Minibinder mutations against the prophage repressor CohE

The site on CohE, a prophage repressor from Moraxellaceae, mixes acidic side chains, aromatic rings and exposed backbone across loops, strands and a short stretch of helix. A helical binder spends most of its own backbone hydrogen bonds internally, so it has to meet this varied surface largely with side chains.

Target sequence, possibly one domain of the protein: MKSIAEIRLENVERLMRETGLDRAEFAAAFDTTYNMFSQYFSTGKSRKVIGDKKARAIEKAYKKPENWLDNEHSEIGQIADEGDNFKIMPKGNVRQLPVLNYVQAGKFCEYHEDAIADEYLTIEGDYGDNAYIVIIEGKSMEPDFYAGEMVIVDPDLQPNPSDFVIALSHNDKKTTFKKYRPKGFDENGVEYYQLVPSNPDYPIIDSRHEPFSICAVAVERKQKLR

Starting minibinder, 81 residues: QEIDQYQLAQLIEQVYAEIRKLRRRQRENRRRRRSRRSRRLQRRLNRLIRRLKRILHRLFDAKNNEERQEAKAEFDEVLGQ

Predicted complex (target, then binder):
């Protein structure tokens, strides 16, 4: 169980990483000398704890809500970016999931390399080892999904009928997000599938005319109401 | 004999399906008590998955039927193991 002093110190380290400031620069914002601030990180008898008054000063200097320093924050950068002070969820199965755009998702699908993304989201949940996040693009899945929504997908799941999937077209290497509909076998004994948009203004994609691969299966959506 | 565009897509999907099966076995194996047998299985699964990934790359990059047939033959060899 972490003490309030340990929580405060962890959050100070988080703030220094976010701002890129060293100890002297960081401490100057709340009128604290380098020497006094460094005592919070000391090991041994000279170590000081961050008291209540100092904690409130740090929060004010870095524009955090009151008591932000006293609460554990998940490693989810998205919650920190929203600036809210909702109760911190207990630590559990915390993951850093890469956020991929459709081009990156298509390359990961085609080459099956480790996902290296420009952005990661820290999120609590039990996800497969290769799970990643895709931000929905376009209108073809309205009204089920709108552009900008985040969907967690798993490339290691076998698709089931009616799953939502990331698919890669073989002809143009474009990536899409659609509902998966298996259809049986064609006259040559080749199994074929359809990708079904939620939006009726968009066409159903049939693998007999547009061959594609199923890259990943959607397992969770994150919807921000505000 | 010849692997056309649609048979190629089917083959690629079969390779993905096999990778998914092996990844599921890896996850199940990690949930078990660690042992010498469990570690040997994990290493074997890793080797098979790496080989399947190479086959996948060859199928996506194949420029002619000969390359498609070579990749298919390697896939068939993996399935026989």
């Amino acid at each position: 169980m972490k003490s309030i002093a340990e929580i405060r110190l962890e959050n100070v380290e988080r703030l220094m990483r976010e701002t890129g400031l060293d100890r002297a620069e960081f401490a100057a914002a709340f009128d604290t000398t380098y020497n006094m601030f460094s005592q919070y990180f000391s090991t041994g008898k000279s170590r000081k704890v961050i008291g209540d008054k100092k904690a409130r000063a740090i929060e004010k200097a870095y524009k955090k809500p009151e008591n932000w320093l006293d609460n554990e924050h998940s490693e989810i950068g998205q919650i920190a970016d929203e600036g809210d002070n909702f109760k911190i969820m207990p630590k559990g199965n915390v993951r850093q999931l890469p956020v991929l755009n459709y081009v990156q998702a298509g390359k990961f699908c085609e080459y099956h390399e480790d996902a290296i993304a420009d952005e990661y989201l820290t999120i609590e949940g039990d996800y497969g080892d290769n799970a990643y996040i895709v931000i929905i693009e376009g209108k073809s899945m309205e009204p089920d999904f709108y552009a900008g929504e985040m969907v967690i997908v798993d490339p290691d799941l076998q698709p089931n009928p009616s799953d939502f999937v990331i698919a890669l077209s073989h002809n143009d290497k474009k990536t899409t997000f659609k509902k998966y509909r298996p259809k049986g076998f064609d006259e040559n004994g080749v199994e074929y599938y359809q990708l079904v948009p939620s939006n009726p203004d968009y066409p159903i994609i049939d693998s007999r005319h547009e061959p594609f691969s199923i890259c990943a299966v959607a397992v969770e959506r994150k919807q921000k109401l505000r | 004999q010849e692997i056309d565009q649609y048979q190629l897509a089917q083959l690629i999907e079969q390779v993905y399906a096999e990778i998914r099966k092996l990844r599921r076995r890896q996850r199940e194996n990690r949930r078990r008590r660690r042992s010498r047998r469990s570690r040997r299985l994990q290493r074997r699964l890793n080797r098979l998955i790496r080989r399947l990934k190479r086959i996948l790359h060859r199928l996506f990059d194949a420029k002619n039927n000969e390359e498609r047939q070579e990749a298919k033959a390697e896939f068939d060899e993996v399935l026989g193991q």

All structures and binding effects here are computational predictions, and none is measured. Each round makes one mutation in the reference, the best design so far.

Round 1. The mutation is Q to E at position 5, in binder helix 1, where the glutamine only grazes target N171 and P211. With E5, predicted binding comes out stronger than for the starting design. The glutamate has no lasting target contact. Binder D61 no longer sits near the like charge of target E110, and binder L56 leaves target H112, but these changes do not clearly explain the gain. E5 joins the reference.

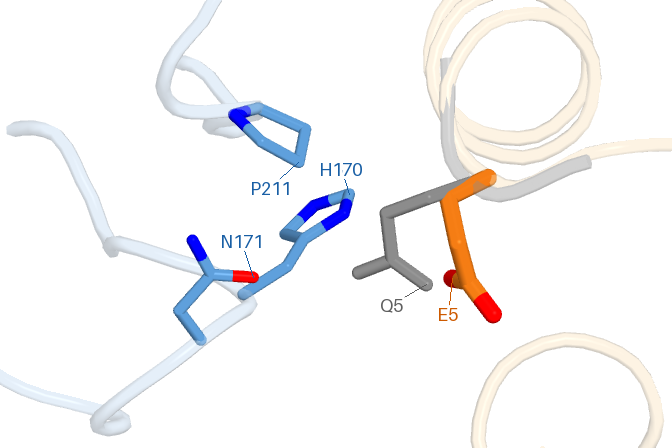
Q to E at position 5 near target H170, N171 and P211, with the old side chain gray, the new one orange and target residues blue. In every panel, a dashed line is a polar contact in that particular model; only those that persist from model to model count as bonds in the text.

Round 2. The mutation is Y to R at position 16, in helix 1. The tyrosine rests against target C109 and S213 and hydrogen-bonds to the C109 backbone. Following this change, the binder is predicted to bind much more weakly. No reliable bound arrangement emerges, perhaps because a flexible, charged chain cannot replace the ring's broad surface. Y16 stays.

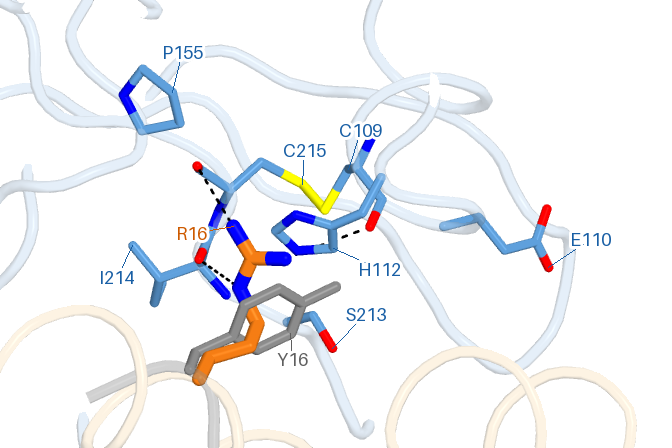
Y to R at position 16, with target C109, H112, S213 and C215.

Round 3. The mutation is K to R at position 21, in helix 1, where the lysine brushes target D22, E25 and Q158. The model suggests that this leaves affinity about where it was. The arginine just reaches Q158, and exchanging one positive side chain for another probably matters little at the edge of the interface. The reference keeps K21.

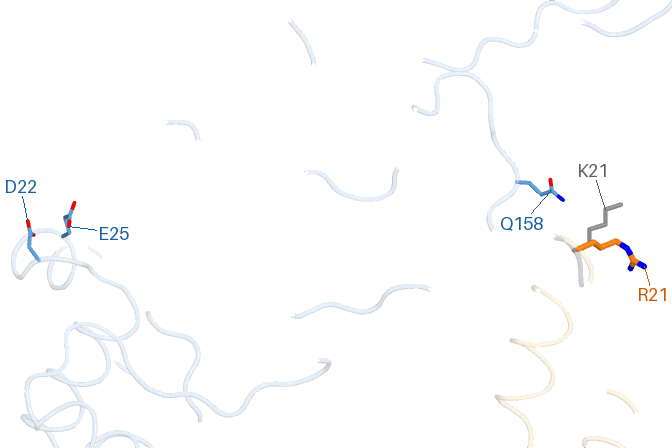
K to R at position 21, with target D22, E25 and Q158.

Round 4. The mutation is R to M at position 20, in helix 1. The arginine lies along target D156 through P159 and hydrogen-bonds to the backbones of L157 and I214. With M20, computed binding comes out far weaker than for the reference. The variant cannot be placed with confidence. Methionine is long but has no side-chain hydrogen-bond donors, which likely leaves those backbone groups unsatisfied. R20 stays.

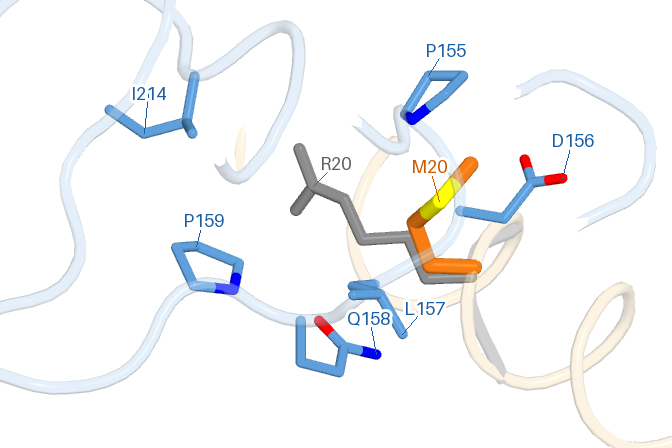
R to M at position 20, overlaid on the reference pose, with target D156, L157, Q158 and I214.

Round 5. The mutation is A to G at position 17, in helix 1, where the alanine's backbone hydrogen-bonds to target Q158. Following this change, the binder is expected to bind about as strongly as before. Glycine makes the same bond, so the methyl group appears to add little. The reference keeps A17.

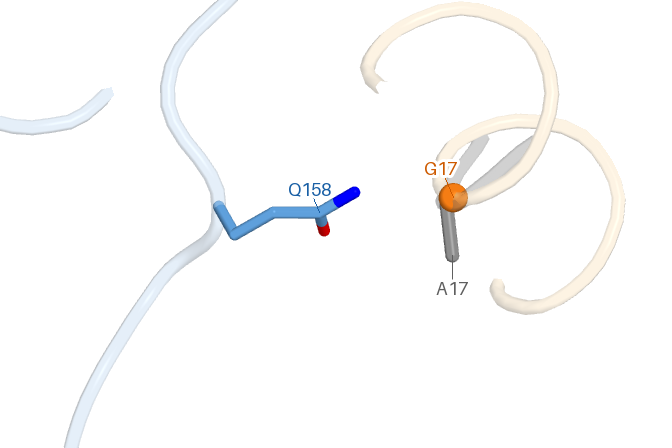
A to G at position 17, with target Q158.

Round 6. The mutation is F to M at position 60, in helix 2, where the ring leans on target E110 and H170. The model suggests that this leaves affinity far lower than before. The complex has no dependable geometry. Methionine is also hydrophobic, so the loss may reflect a need for a flat, rigid shape. F60 stays.

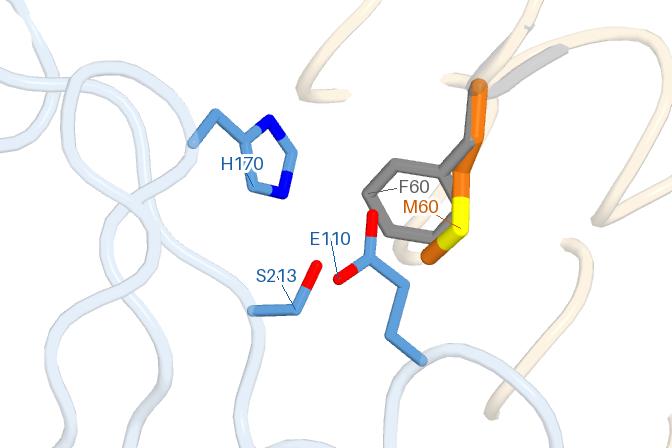
F to M at position 60, overlaid on the reference pose, with target E110, H170 and S213.

Round 7. The mutation is R to Y at position 20, replacing the arginine that follows target D156 through P159 and bonds to the L157 and I214 backbones. With Y20, predicted binding comes out weaker than for the reference. The binder moves, and the tyrosine contacts only Q158. Binder Y6 now meets target N188, binder R27 forms a salt bridge with target D156, and binder K53 bonds to the target H112 backbone. These gains apparently do not repay the loss of arginine's backbone hydrogen bonds. R20 stays.

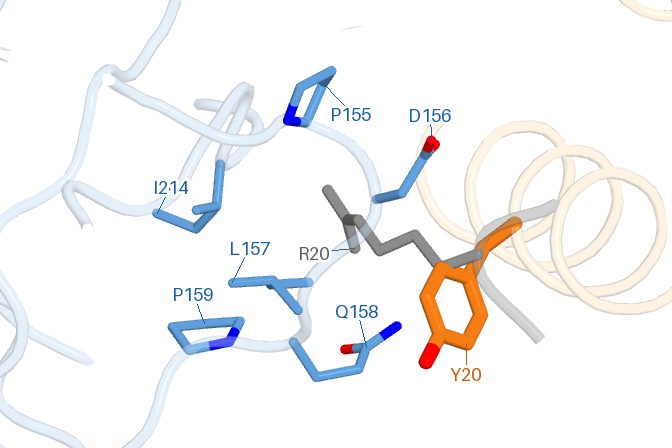
R to Y at position 20, with target D156, L157, Q158 and I214.

Round 8. The mutation is F to T at position 60, removing the ring that sits against target E110 and H170. Following this change, the modelled binder binds much more weakly. Its position on the target is uncertain. Threonine is probably too short to cover the same surface, and its branched side chain is less suited to a helix. F60 stays.

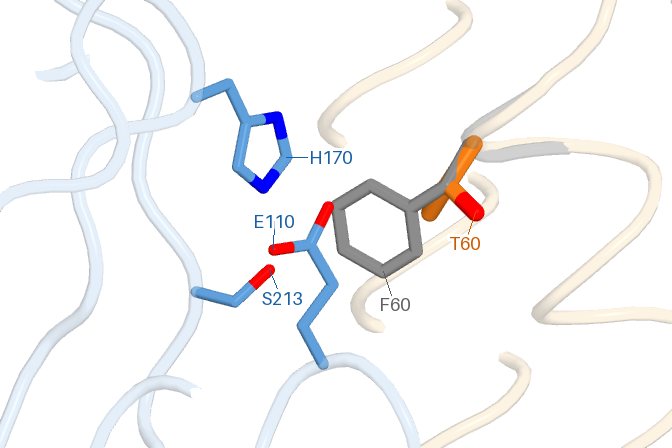
F to T at position 60, overlaid on the reference pose, with target E110, H170 and S213.

Round 9. The mutation is R to N at position 23, in helix 1, where the arginine lies against target D156 and forms a salt bridge with it. The model suggests that this leaves affinity much lower than before. No convincing complex forms. Asparagine is shorter and neutral, so it likely gives up both the reach and the charge that suit this aspartate. R23 stays.

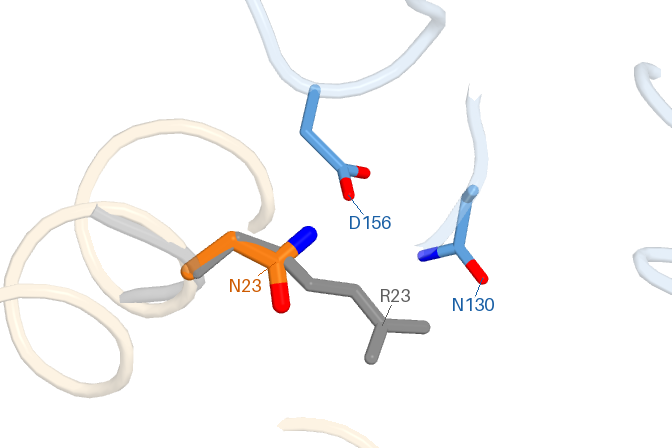
R to N at position 23, overlaid on the reference pose, with target N130 and D156.

Round 10. The mutation is F to Y at position 60, where the phenylalanine contacts target E110 and H170. With Y60, computed binding comes out stronger than for the reference. The tyrosine rests on target E110 and L168 and hydrogen-bonds to S213, although binder D61 is again near the like charge of E110. The likely advantage is that tyrosine keeps the ring that methionine and threonine lack while adding a polar tip. Y60 joins E5 in the reference.

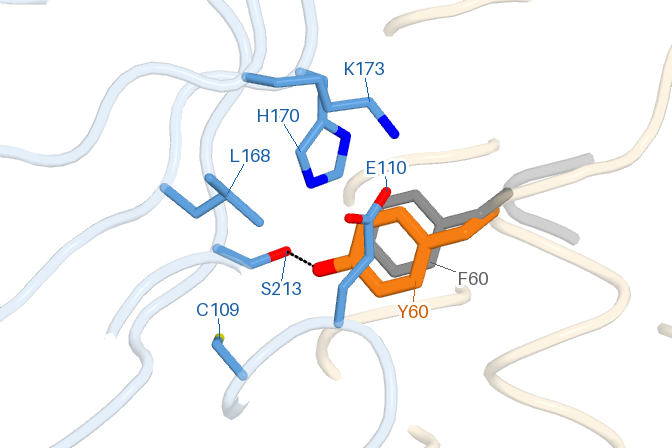
F to Y at position 60, with target E110, L168, H170 and S213.

Round 11. The mutation is K to W at position 53, in helix 2. The lysine lies against target H112 and hydrogen-bonds to its backbone. Following this change, the binder is predicted to bind far more weakly. The variant finds no well-defined placement. A bulky indole may fit poorly where a slender, flexible chain meets the target loop. K53 stays.

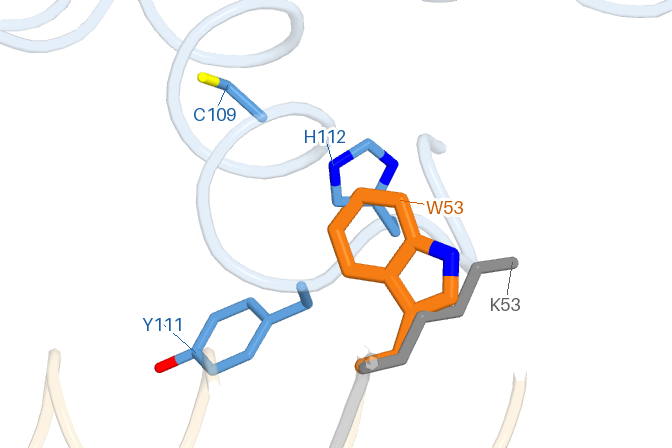
K to W at position 53, overlaid on the reference pose, with target C109, Y111 and H112.

Round 12. The mutation is Y to R at position 16, now alongside Y60. Here Y16 touches target C109, H112 and S213 and bonds to the C109 backbone. The model suggests that the arginine leaves affinity far lower than before. In a displaced pose, R16 touches C109 and bonds to the C109 and C215 backbones, but misses H112 and S213. Binder R20 gains a hydrogen bond to target Q158 and leaves P159, while binder Y60 leaves target L168. Together with round 2, this suggests that hydrogen bonding cannot substitute for the ring's fit. Y16 stays.

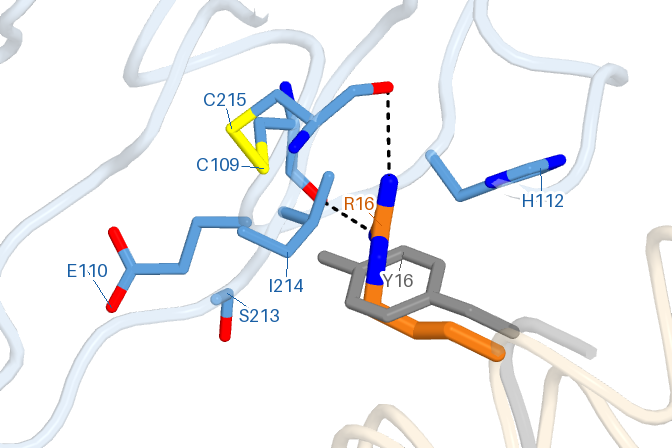
Y to R at position 16, with target C109, H112, S213 and C215.

Round 13. The mutation is R to L at position 27, in helix 1, where the arginine has only fleeting contact with target D156. With L27, predicted binding comes out much weaker than for the reference. The bound geometry becomes unreliable. So faint a contact does not explain this, although losing positive charge near the aspartate could contribute. R27 stays.

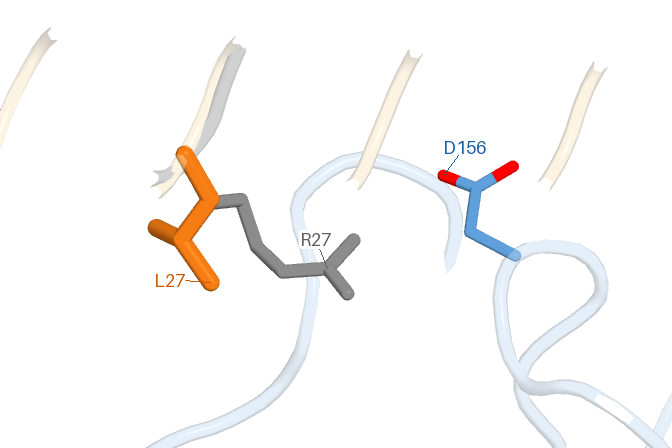
R to L at position 27, overlaid on the reference pose, with target D156.

Round 14. The mutation is Y to K at position 60, where the tyrosine meets target E110 and L168 and bonds to S213. Following this change, the binder is expected to bind far more weakly. No trustworthy pose remains. Lysine might seem a natural partner for E110, but every nonaromatic residue tried here fares badly, which points to shape as the main requirement. Y60 stays.

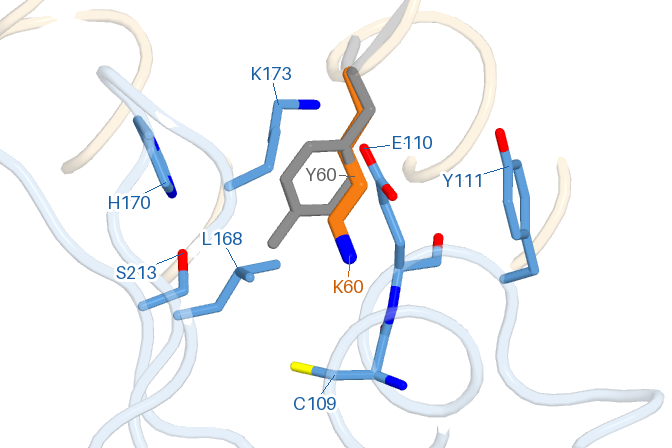
Y to K at position 60, overlaid on the reference pose, with target E110, L168, K173 and S213.

Round 15. The mutation is A to S at position 17, whose backbone bonds to target Q158. The model suggests that this leaves affinity essentially where it was. Serine keeps that bond and adds another to Q158 through its side chain, perhaps only replacing a bond to water. The reference keeps A17.

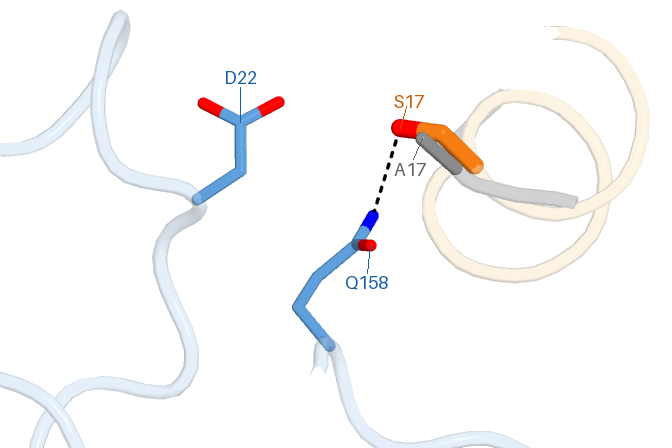
A to S at position 17, with target D22 and Q158.

Round 16. The mutation is E to N at position 13, in helix 1, where the glutamate hydrogen-bonds to the target I214 backbone. With N13, computed binding comes out stronger than for the reference. The binder settles into an adjusted position, and the asparagine nestles against target S213, bonding to it and to the F212 backbone. Binder R20 gains a bond to the target C215 backbone, and binder H57 bonds to the backbones of target E110 and Y111. R20 loses contact with P159, Y60 loses its S213 bond, and binder D61 moves away from E110. A short, neutral amide that both donates and accepts hydrogen bonds probably suits this strand better than a carboxylate. N13 joins the reference.

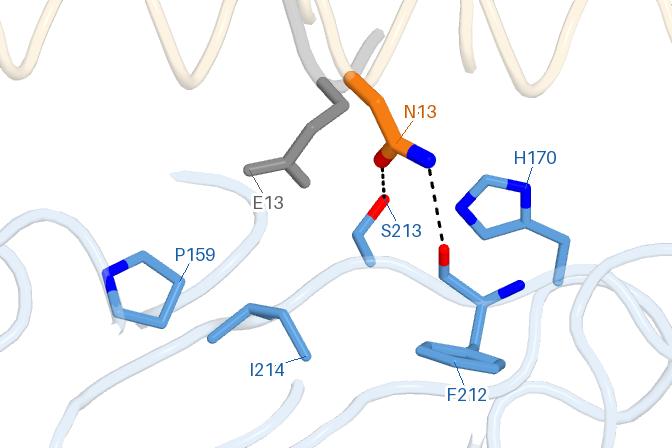
E to N at position 13, with target F212, S213 and I214.

Round 17. The mutation is K to W at position 53, where the lysine now rests on target Y111. Following this change, the binder is predicted to bind much more weakly. It adopts a different pose altogether, with the tryptophan against target P182 through F185. As in round 11, the large ring seems incompatible with the original placement. K53 stays.

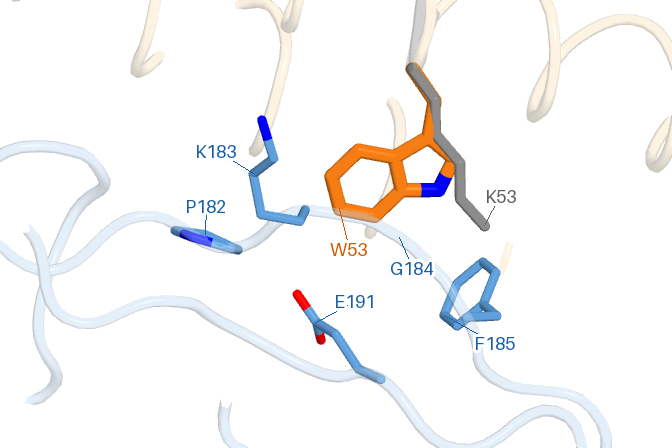
K to W at position 53, with the old binder overlaid on the new pose, beside target P182, K183, G184 and F185.

The best design is the one from round 16, carrying E5, N13 and Y60. Its predicted binding is far stronger than that of the starting design, and its interface is modelled with confidence.

Final sequence: QEIDEYQLAQLINQVYAEIRKLRRRQRENRRRRRSRRSRRLQRRLNRLIRRLKRILHRLYDAKNNEERQEAKAEFDEVLGQ

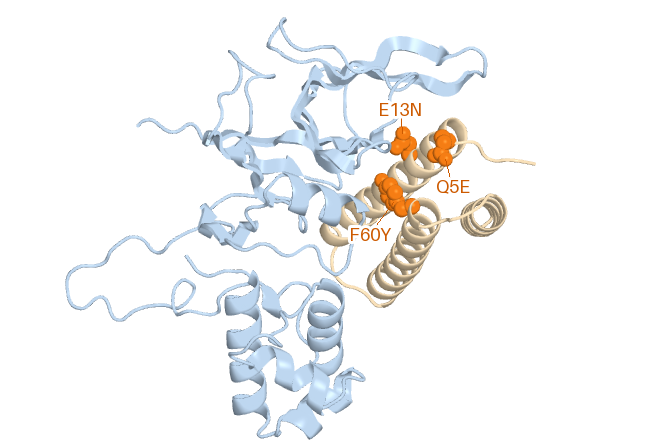
The whole final complex, with the target pale blue, the binder pale orange and the side chains that differ from the start as orange spheres.

The predictions favor a binder that pairs aromatic surfaces with hydrogen bonds to exposed target backbone. In helix 1, they favor a neutral amide at position 13 for target F212 and S213, tyrosine at 16 for C109 and S213, and arginine at 20 for the backbones of P155, L157, I214 and C215. Arginine is also preferred at 23 and, for less clear reasons, at 27, both near target D156. Glutamate beats glutamine at 5 without a steady contact.

In helix 2, they favor a slender lysine at 53 beside target Y111 and an aromatic ring at 60, with tyrosine the best tried. Y60 ends up against target E110 and K173, so its earlier S213 bond appears dispensable. Binder Y6, Q10, I12, R30, L56 and H57 also contact the target but are untested. Position 17 tolerates the small residues tried, and 21 accepts lysine or arginine. The changes to avoid are removing the rings at 16 or 60, replacing the arginines at 20, 23 or 27 with uncharged residues, and putting tryptophan at 53.